# Variants of a minibinder against arsenate reductase

The site on arsenate reductase (glutaredoxin) from Pseudomonadota posed a problem of mixed chemistry. Its helices presented a broad, greasy surface rich in leucine, with charged and polar groups among the helices and in the adjoining loops. A binder had to cover the nonpolar surface without leaving those groups cut off from both water and a bonding partner.

Target sequence: MDTESALSALNALSQSTRLEIFRLLVGHEPDGLPAGDVARHLDVPQNTISAHLATLTRAGLLTSQRHSRLIVYRARLPRLRDLMLFLVRDCCAGSPELCAPLVANLSSCCPSRESCP

Starting binder, 69 residues: SAAERDELFIRIIERATPIAEEIVEFLKEEYRRTGSPSFAAIAMELSRLLAPLEAKHRVLLRRRARRRQ

Folding the sequences together gives this model.
Amino acid sequence: MDTESALSALNALSQSTRLEIFRLLVGHEPDGLPAGDVARHLDVPQNTISAHLATLTRAGLLTSQRHSRLIVYRARLPRLRDLMLFLVRDCCAGSPELCAPLVANLSSCCPSRESCP
Amino acid sequence: SAAERDELFIRIIERATPIAEEIVEFLKEEYRRTGSPSFAAIAMELSRLLAPLEAKHRVLLRRRARRRQ
């Protein structure tokens, strides 16, 4: 994940309705929901929901699959993890001791192994 | 420039941190409700990132303060 992708994902989640949609879909894993069900759960017009779903999908925060005449949306929680890992990556350069326990659990949070314990 | 990258990173962290905290709490609630191990695994991964994210934020704010002196 690069800076442009991170900003895109963050901007997509920085609107209250889009954050609510993301949480709703997280709660419906692994099945997901079609746009009509999202609209009903949130009591928001479906054309508004469909626009928000498109924004979240373009940012990589949702996936969509066609099931007959419906498009079903699902949350991509790994995308949020990837955003946080991108932000943490540089923390080791200034404070290697903060990254030591995390390196054992997260592959690598530093650009160089020499910069981390 | 390095200063411009720092400012962008500060903005991203400040916007991302409350979102991440909210999602972690929601995932913990979903794990308690459903027992699904996938919710627990993701909540734990994200929770472990919150402290180093705060540390990164503090480092960047200190660098900003030094540049403004």
């Amino acid at each position: 994940m690069d800076t442009e992708s991170a900003l895109s994902a963050l901007n997509a989640l920085s609107q209250s309705t889009r954050l609510e949609i993301f949480r709703l879909l997280v709660g419906h894993e692994p099945d997901g929901l079609p746009a009509g069900d999202v609209a009903r759960h949130l009591d928001v017009p479906q054309n508004t929901i469909s626009a928000h779903l498109a924004t979240l999908t373009r940012a990589g925060l949702l996936t969509s699959q066609r099931h007959s005449r419906l498009i079903v949306y699902r949350a991509r929680l790994p995308r949020l993890r990837d955003l946080m890992l991108f932000l943490v990556r540089d923390c080791c350069a200034g404070s290697p001791e903060l990254c030591a326990p995390l390196v054992a659990n997260l592959s690598s949070c530093c650009p160089s192994r020499e910069s981390c314990p | 420039s390095a200063a411009e990258r720092d400012e962008l990173f500060i903005r991203i962290i400040e916007r991302a941190t409350p979102i991440a905290e909210e999602i972690v709490e929601f995932l913990k609630e979903e794990y308690r409700r459903t027992g699904s191990p996938s919710f627990a695994a993701i909540a734990m991964e994200l929770s472990r990132l919150l402290a180093p994210l705060e540390a990164k934020h503090r480092v960047l704010l200190r660098r900003r303060a030094r540049r403004r002196q």

No affinity experiments support the outcomes below, which are computed predictions, as are all the structures.

The starting binder lay against the target with two helices. Helix 1 ran from the target's Phe86 and Leu87, past Leu10, to Arg23 and Gly27. Helix 2 returned along the target's Leu77, Arg81, Met84 and Val88 toward Asp90. Every mutation below was made in the binder, and each variant was built on the best design so far and compared with it.

1. Ala20 to Val, together with Arg48 to Asn, seemed neutral for predicted binding. In helix 1, valine rested against the target's Met84 just as alanine had, while position 48 in helix 2 had no consistent partner with either side chain. Elsewhere, the binder's Ala16 gained contact with the target's Leu10, and the binder's Ile13, Arg15 and Ile23 gave up some packing. The extra bulk at position 20 apparently fitted but reached nothing new. Neither mutation was kept.

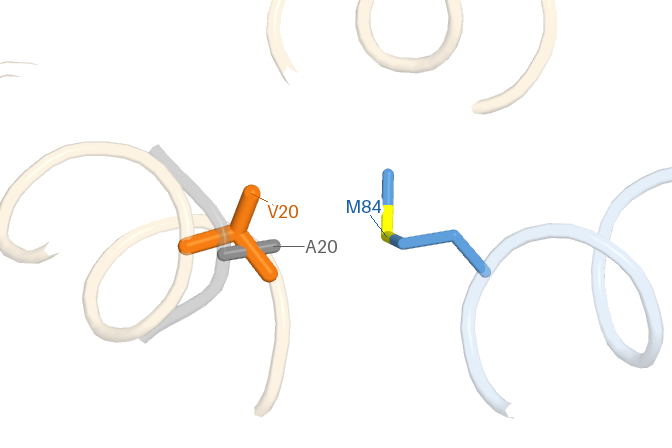
Ala20 to Val beside the target's Met84, with the old side chain in gray, the new one in orange and the target residue in blue. Throughout, dashed lines are the polar contacts of just the one model drawn; some don't hold up in repeat predictions, and the text doesn't count them.

2. The Glu45 to Tyr variant was predicted to bind less tightly than the best design so far. Glu45, in helix 2, had formed a salt bridge with the target's Arg81. With tyrosine there, the binder could not be placed reliably on the target, so the new contacts were unknown. A large aromatic ring may have been hard to accommodate, although this variant alone could not separate added bulk from lost charge. The starting design stayed in place.

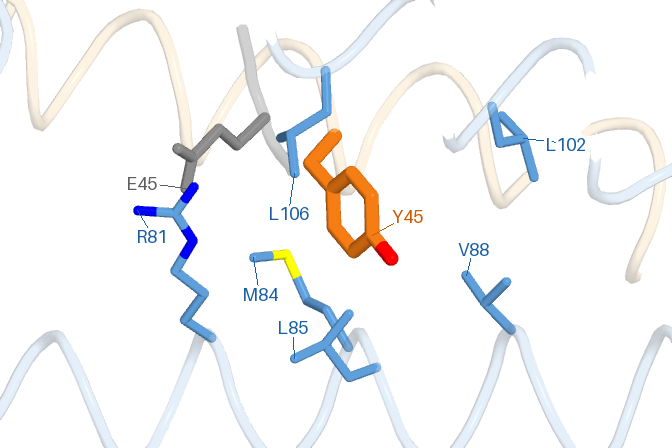
Glu45 to Tyr, with target residues including Arg81, Met84 and Leu85.

3. Pro52 to Met gave a binder computed to be tighter than the best design so far. Proline, in helix 2, had touched only the target's Val88. Methionine kept that contact and extended to Leu102, Leu106 and Cys109 in a target loop. The binder shifted on the target, bringing its Ile23 against the target's Leu19 and its Val59 against the target's Leu98, while some helix 1 contacts lapsed. The long, flexible side chain probably buried nonpolar surface beyond proline's reach. Removing proline, which cannot donate a backbone hydrogen bond, may also have steadied the helix. Met52 was carried forward.

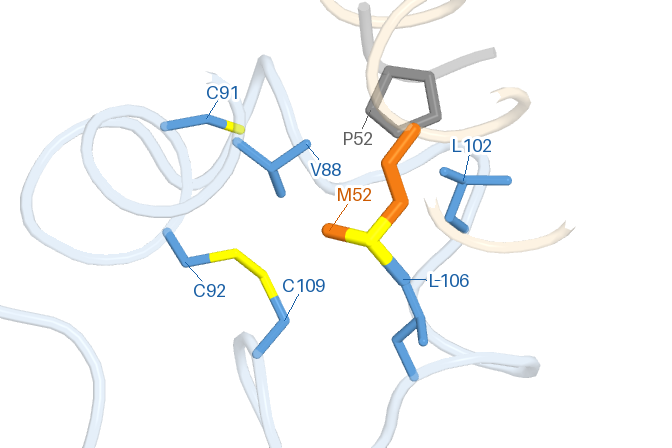
Pro52 to Met, with target residues including Val88, Leu102, Leu106 and Cys109.

4. When the binder took on Leu27 to Trp, its predicted engagement with the target was severely impaired. Leu27, toward the end of helix 1, had only grazed the target's Val26 and Leu77. No dependable arrangement of the complex emerged for the variant, so contacts could not establish the cause. One possibility was that the rigid indole needed more room than this spot offered, since a light contact does not imply an empty pocket. Leu27 was retained.

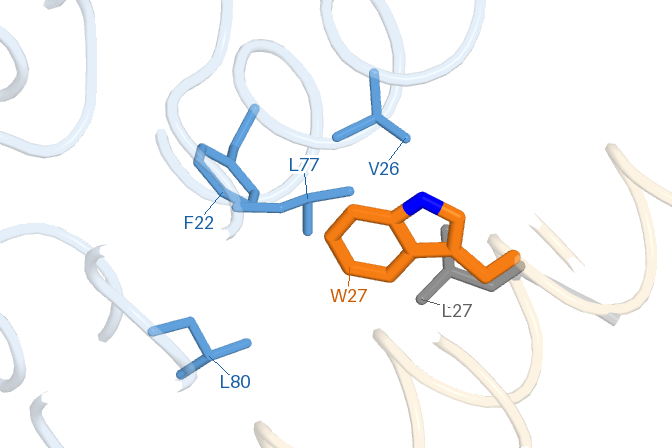
Leu27 to Trp, with the variant laid onto the earlier design's pose beside the target's Phe22, Val26, Leu77 and Leu80.

5. With Ser38 to Arg and Leu46 to Phe, the binder ranked above the best design so far in predicted binding. Both positions lay in helix 2. Ser38 had made no lasting contact, whereas arginine lay against the target's Glu29, formed a salt bridge with it and hydrogen bonded to its backbone. Leu46 had touched the target's Arg81, and the broader phenylalanine covered Leu77, Leu80 and Met84 as well. Contacts from the binder's Phe9 to the target's Asp90 and from the binder's Lys56 to the target's Cys91 were lost. The charge pair, the aromatic packing or both could have supplied the gain, and the mutations were carried forward together.

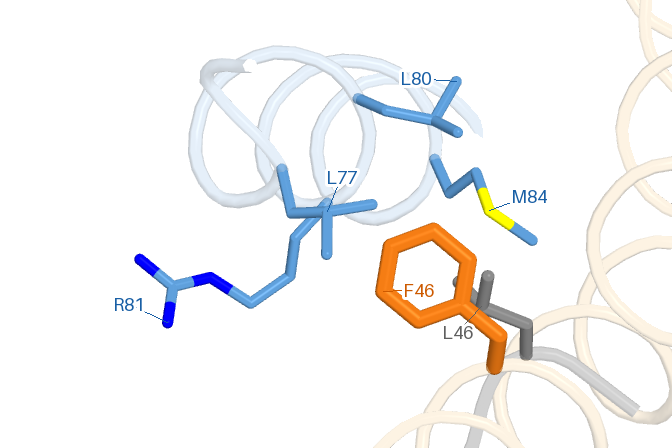
Leu46 to Phe, with the target's Leu77, Leu80, Arg81 and Met84.

6. Arg38 to Asn seemed to hurt predicted binding. The salt bridge, backbone hydrogen bond and packing with the target's Glu29 all disappeared, and asparagine found no regular partner. The binder also moved, and its Arg5 lost a salt bridge to the target's Asp90. A short, neutral amide apparently could not replace a long, positive side chain at this acidic loop. This supported a role for Arg38 in the previous gain, but left the share of Phe46 unresolved. Arg38 stayed.

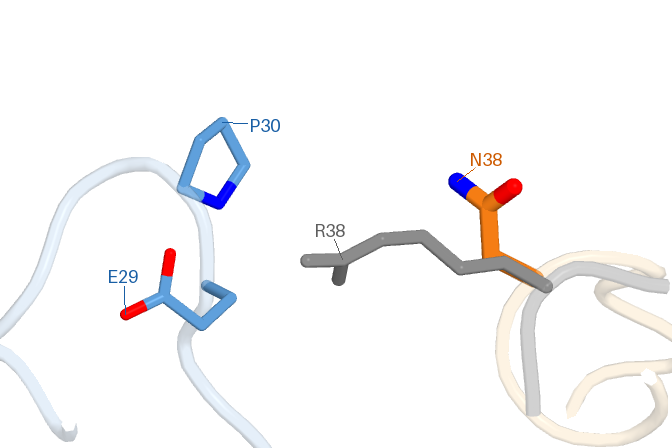
Arg38 to Asn, with the target's Glu29 and Pro30.

7. The Arg15 to Ile variant was expected to bind less tightly than the best design so far. In helix 1, Arg15 had leaned on the target's Leu10 while hydrogen bonding to Asn11 and Ser14. Isoleucine preserved only the Leu10 contact, and the salt bridge between the binder's Arg5 and the target's Asp90 was again lost. Arginine offers both a nonpolar stem and a polar tip, and isoleucine probably stood in for the stem alone. The mutation was dropped.

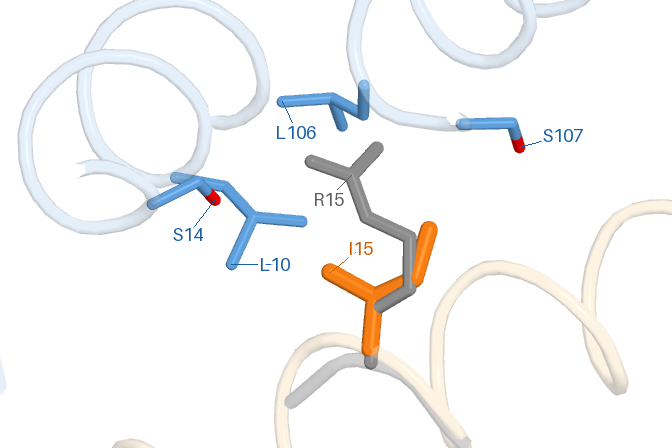
Arg15 to Ile, with the old binder laid onto the new pose and target residues including Leu10 and Ser14.

8. Ile12 to Met produced a binder modelled as far tighter than the best design so far. Ile12, in helix 1, had contacted the target's Leu7 and Leu87, and methionine reached Leu10 as well. Elsewhere, the binder's Ile23 regained the target's Arg23, and the binder's Lys56 regained the target's Cys91. An unbranched, flexible side chain may have settled among the leucines more easily than isoleucine, which branches close to the backbone. These modest contact changes did not fully explain so large a gain. Met12 was carried forward.

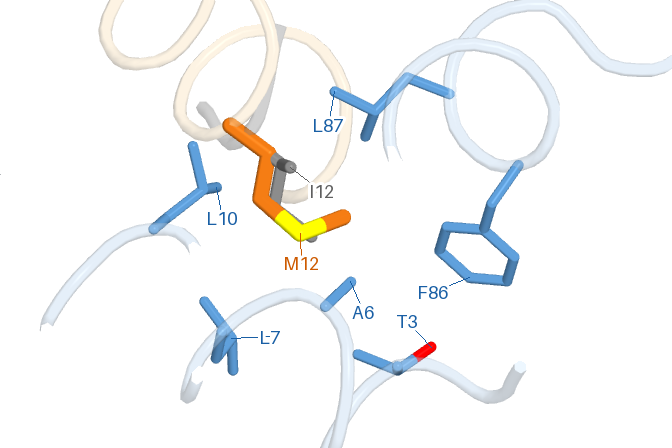
Ile12 to Met, with target residues including Leu7, Leu10 and Leu87.

9. When Glu22 to Ser was introduced, predicted engagement with the target was preserved. Glu22, in helix 1, had touched the target's Leu19 and formed a salt bridge with Arg23. Serine hydrogen bonded to that arginine instead, and the binder's Ile23 lost its contact with it. The hydrogen bond may have compensated, or the salt bridge may have been worth little once the cost of drawing its charges out of water was paid. Glu22 was kept.

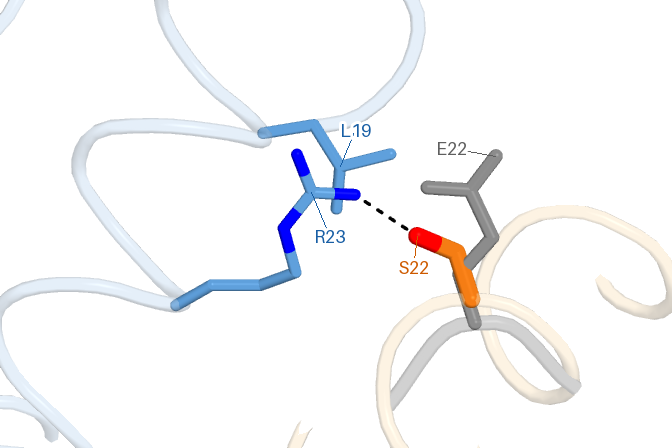
Glu22 to Ser, with the target's Leu19 and Arg23.

10. With Lys56 to Glu, the binder ranked alongside the best design so far in computed binding. Lys56, in helix 2, had hydrogen bonded to the backbone of the target's Leu87 and Arg89 and touched Cys91. Glutamate lay against the target's Val88 and Cys91 and bonded to the Cys91 backbone, but brought its negative charge close to Asp90. The binder's Val59 also picked up the target's Leu98. The new contacts plausibly offset the lost bonds and any repulsion. The charge reversal was not adopted.

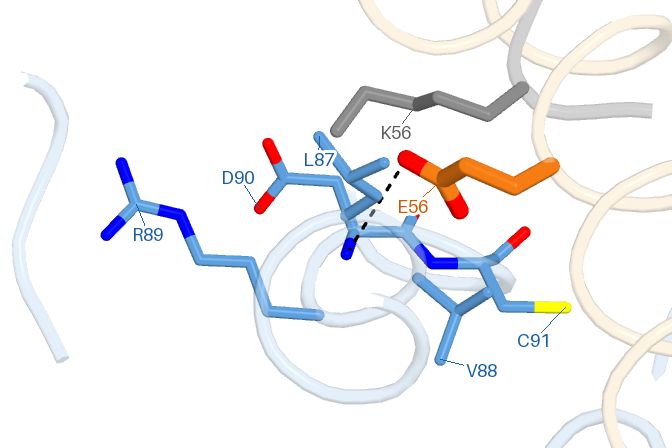
Lys56 to Glu, with the target's Leu87, Val88, Arg89, Asp90 and Cys91.

11. The Arg48 to Tyr variant was predicted to bind about as tightly as the best design so far. Although it had lacked a partner in the starting design, Arg48 by now hydrogen bonded to the backbone of the target's Glu97 and lay against Pro101 and Leu102. Tyrosine instead touched the target's Ser108 and bonded to its backbone, while the binder's Met52 lost the target's Leu106. One set of contacts seemed to have been traded for another of similar worth. Arg48 remained.

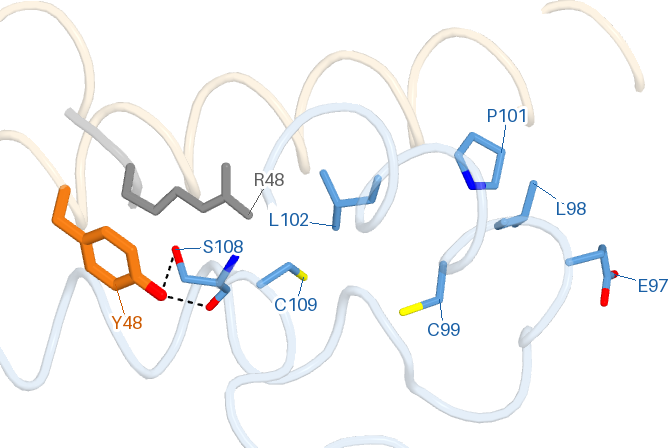
Arg48 to Tyr, with target residues including Glu97, Pro101, Leu102 and Ser108.

12. Glu45 to Gln left the binder on par with the best design so far in modelled binding. The salt bridge to the target's Arg81 gave way to a glancing contact with the same residue. Glutamine has nearly the shape of glutamate without its charge, so the charge appeared dispensable. This suggested that the earlier tyrosine had suffered more from its size or shape than from the missing salt bridge, though it had been tried in a different background. Glu45 was retained.

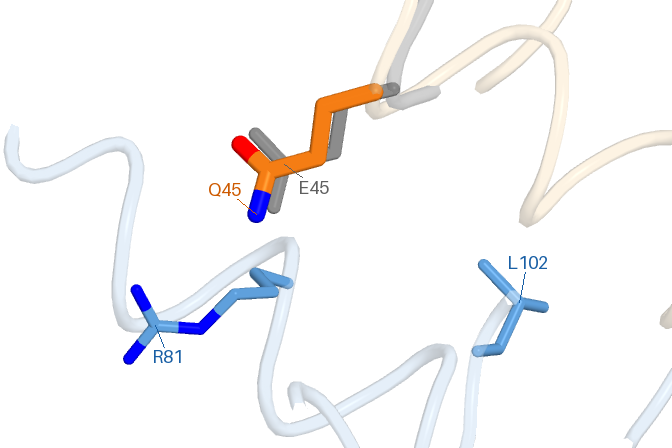
Glu45 to Gln, with the target's Arg81 and Leu102.

13. When the binder took on Ala55 to Gly and Lys56 to Tyr, its expected hold on the target was maintained. Position 55, in helix 2, exchanged a faint contact with the target's Leu98 for an equally faint one with Leu102. Tyr56 gave up lysine's backbone bonds, but rested against the target's Asp90 and Cys91 and hydrogen bonded to both the side chain and backbone of Asp90. The binder's Phe9, Val59 and Arg63 gained contacts with the target's Asp90, Leu98 and Ser95, respectively. The target loop again seemed to accept a different partner, although opposing effects of the two mutations could not be excluded. Neither was kept.

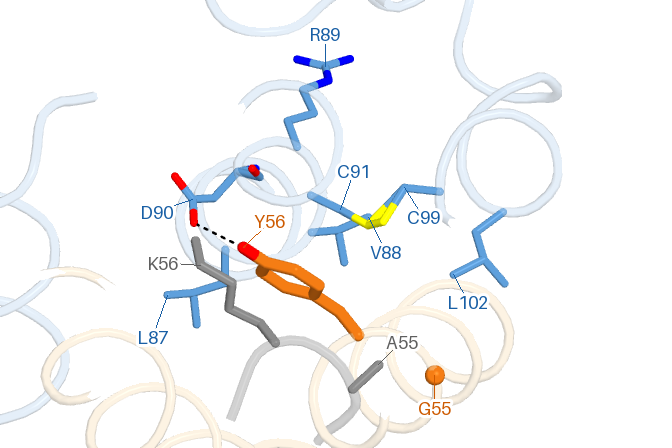
Lys56 to Tyr and Ala55 to Gly, with target residues including Asp90, Cys91 and Leu102.

14. With Phe39 to Leu, the binder ranked level with the best design so far in predicted affinity. Phe39, early in helix 2, had rested on the target's Gly27, and the smaller leucine made no persistent contact. The ring's contact at this edge of the site therefore seemed to contribute little. Phe39 stayed.

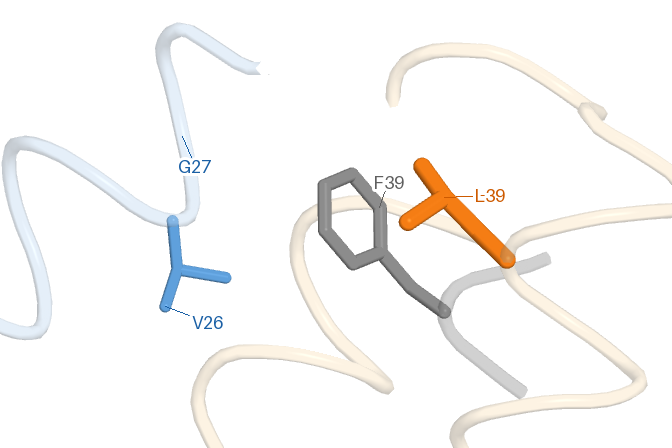
Phe39 to Leu, with the target's Val26 and Gly27.

15. Ala20 to Ser seemed to leave computed binding about the same. Serine sat against the target's Met84 as alanine had, and its hydroxyl gained no hydrogen bond to the target. Taken with the earlier variant containing valine, this suggested that the position tolerated several small side chains. Ala20 was kept.

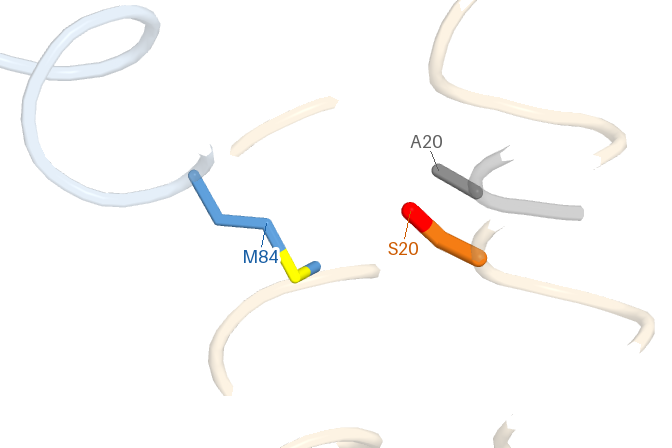
Ala20 to Ser, with the target's Met84.

16. The Arg15 to Tyr variant was predicted to bind less tightly than the best design so far. Tyrosine touched the target's Ser14, but lost arginine's hydrogen bonds to Asn11 and Ser14 along with the packing against Leu10. A hydroxyl on a rigid ring apparently could not reproduce the bonds made by a guanidinium group on a flexible chain. Isoleucine had forfeited the same bonds, which pointed to them as a shared cause. Arg15 was retained.

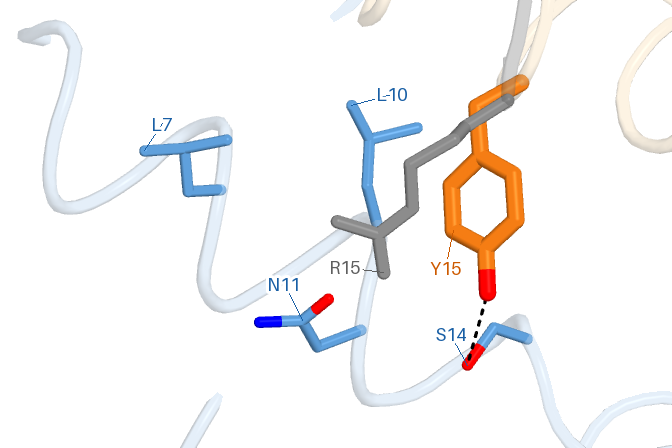
Arg15 to Tyr, with the target's Leu7, Leu10, Asn11 and Ser14.

The best design overall was variant 8, which carried Ile12 to Met, Ser38 to Arg, Leu46 to Phe and Pro52 to Met. It ranked far above the starting design in predicted binding, and its interface was modelled with confidence.

Final sequence: SAAERDELFIRMIERATPIAEEIVEFLKEEYRRTGSPRFAAIAMEFSRLLAMLEAKHRVLLRRRARRRQ

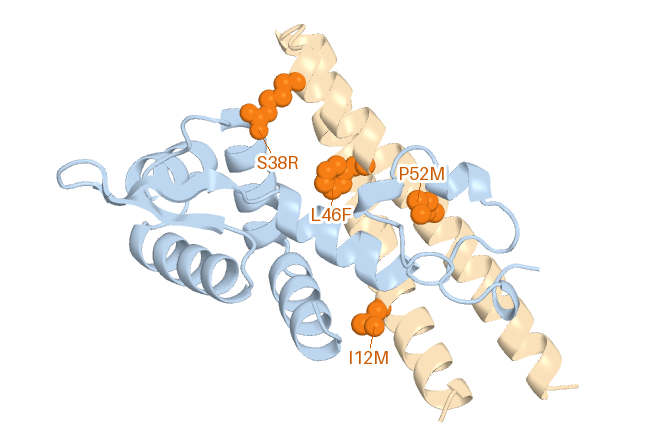
The whole final complex, with the target in pale blue, the binder in pale orange and the side chains that differ from the start as orange spheres.

Against this target, the predictions favored a nonpolar core built from side chains with enough reach. The clearest cases were methionine at binder position 12, among the target's Leu7, Leu10 and Leu87, and methionine at 52, against the target's Val88 and Leu106. Phenylalanine at 46 covered the target helix from Leu77 to Met84, though its benefit was never isolated. The binder's Phe9, Ile19, Ile23, Phe26, Ile42, Leu49 and Leu53 filled out this surface and were not varied.

Among polar contacts, the predictions favored arginine at binder position 15, bonding to the target's Asn11 and Ser14, and arginine at 38, pairing with the target's Glu29. The salt bridges from binder positions 22 and 45 could each give way to a neutral polar side chain, and positions 20, 39, 48, 55 and 56 tolerated the replacements tried. The changes to avoid were isoleucine or tyrosine at 15, a short neutral side chain such as asparagine at 38, proline at 52, and large aromatic rings in two places: tyrosine at 45 and, above all, tryptophan at 27.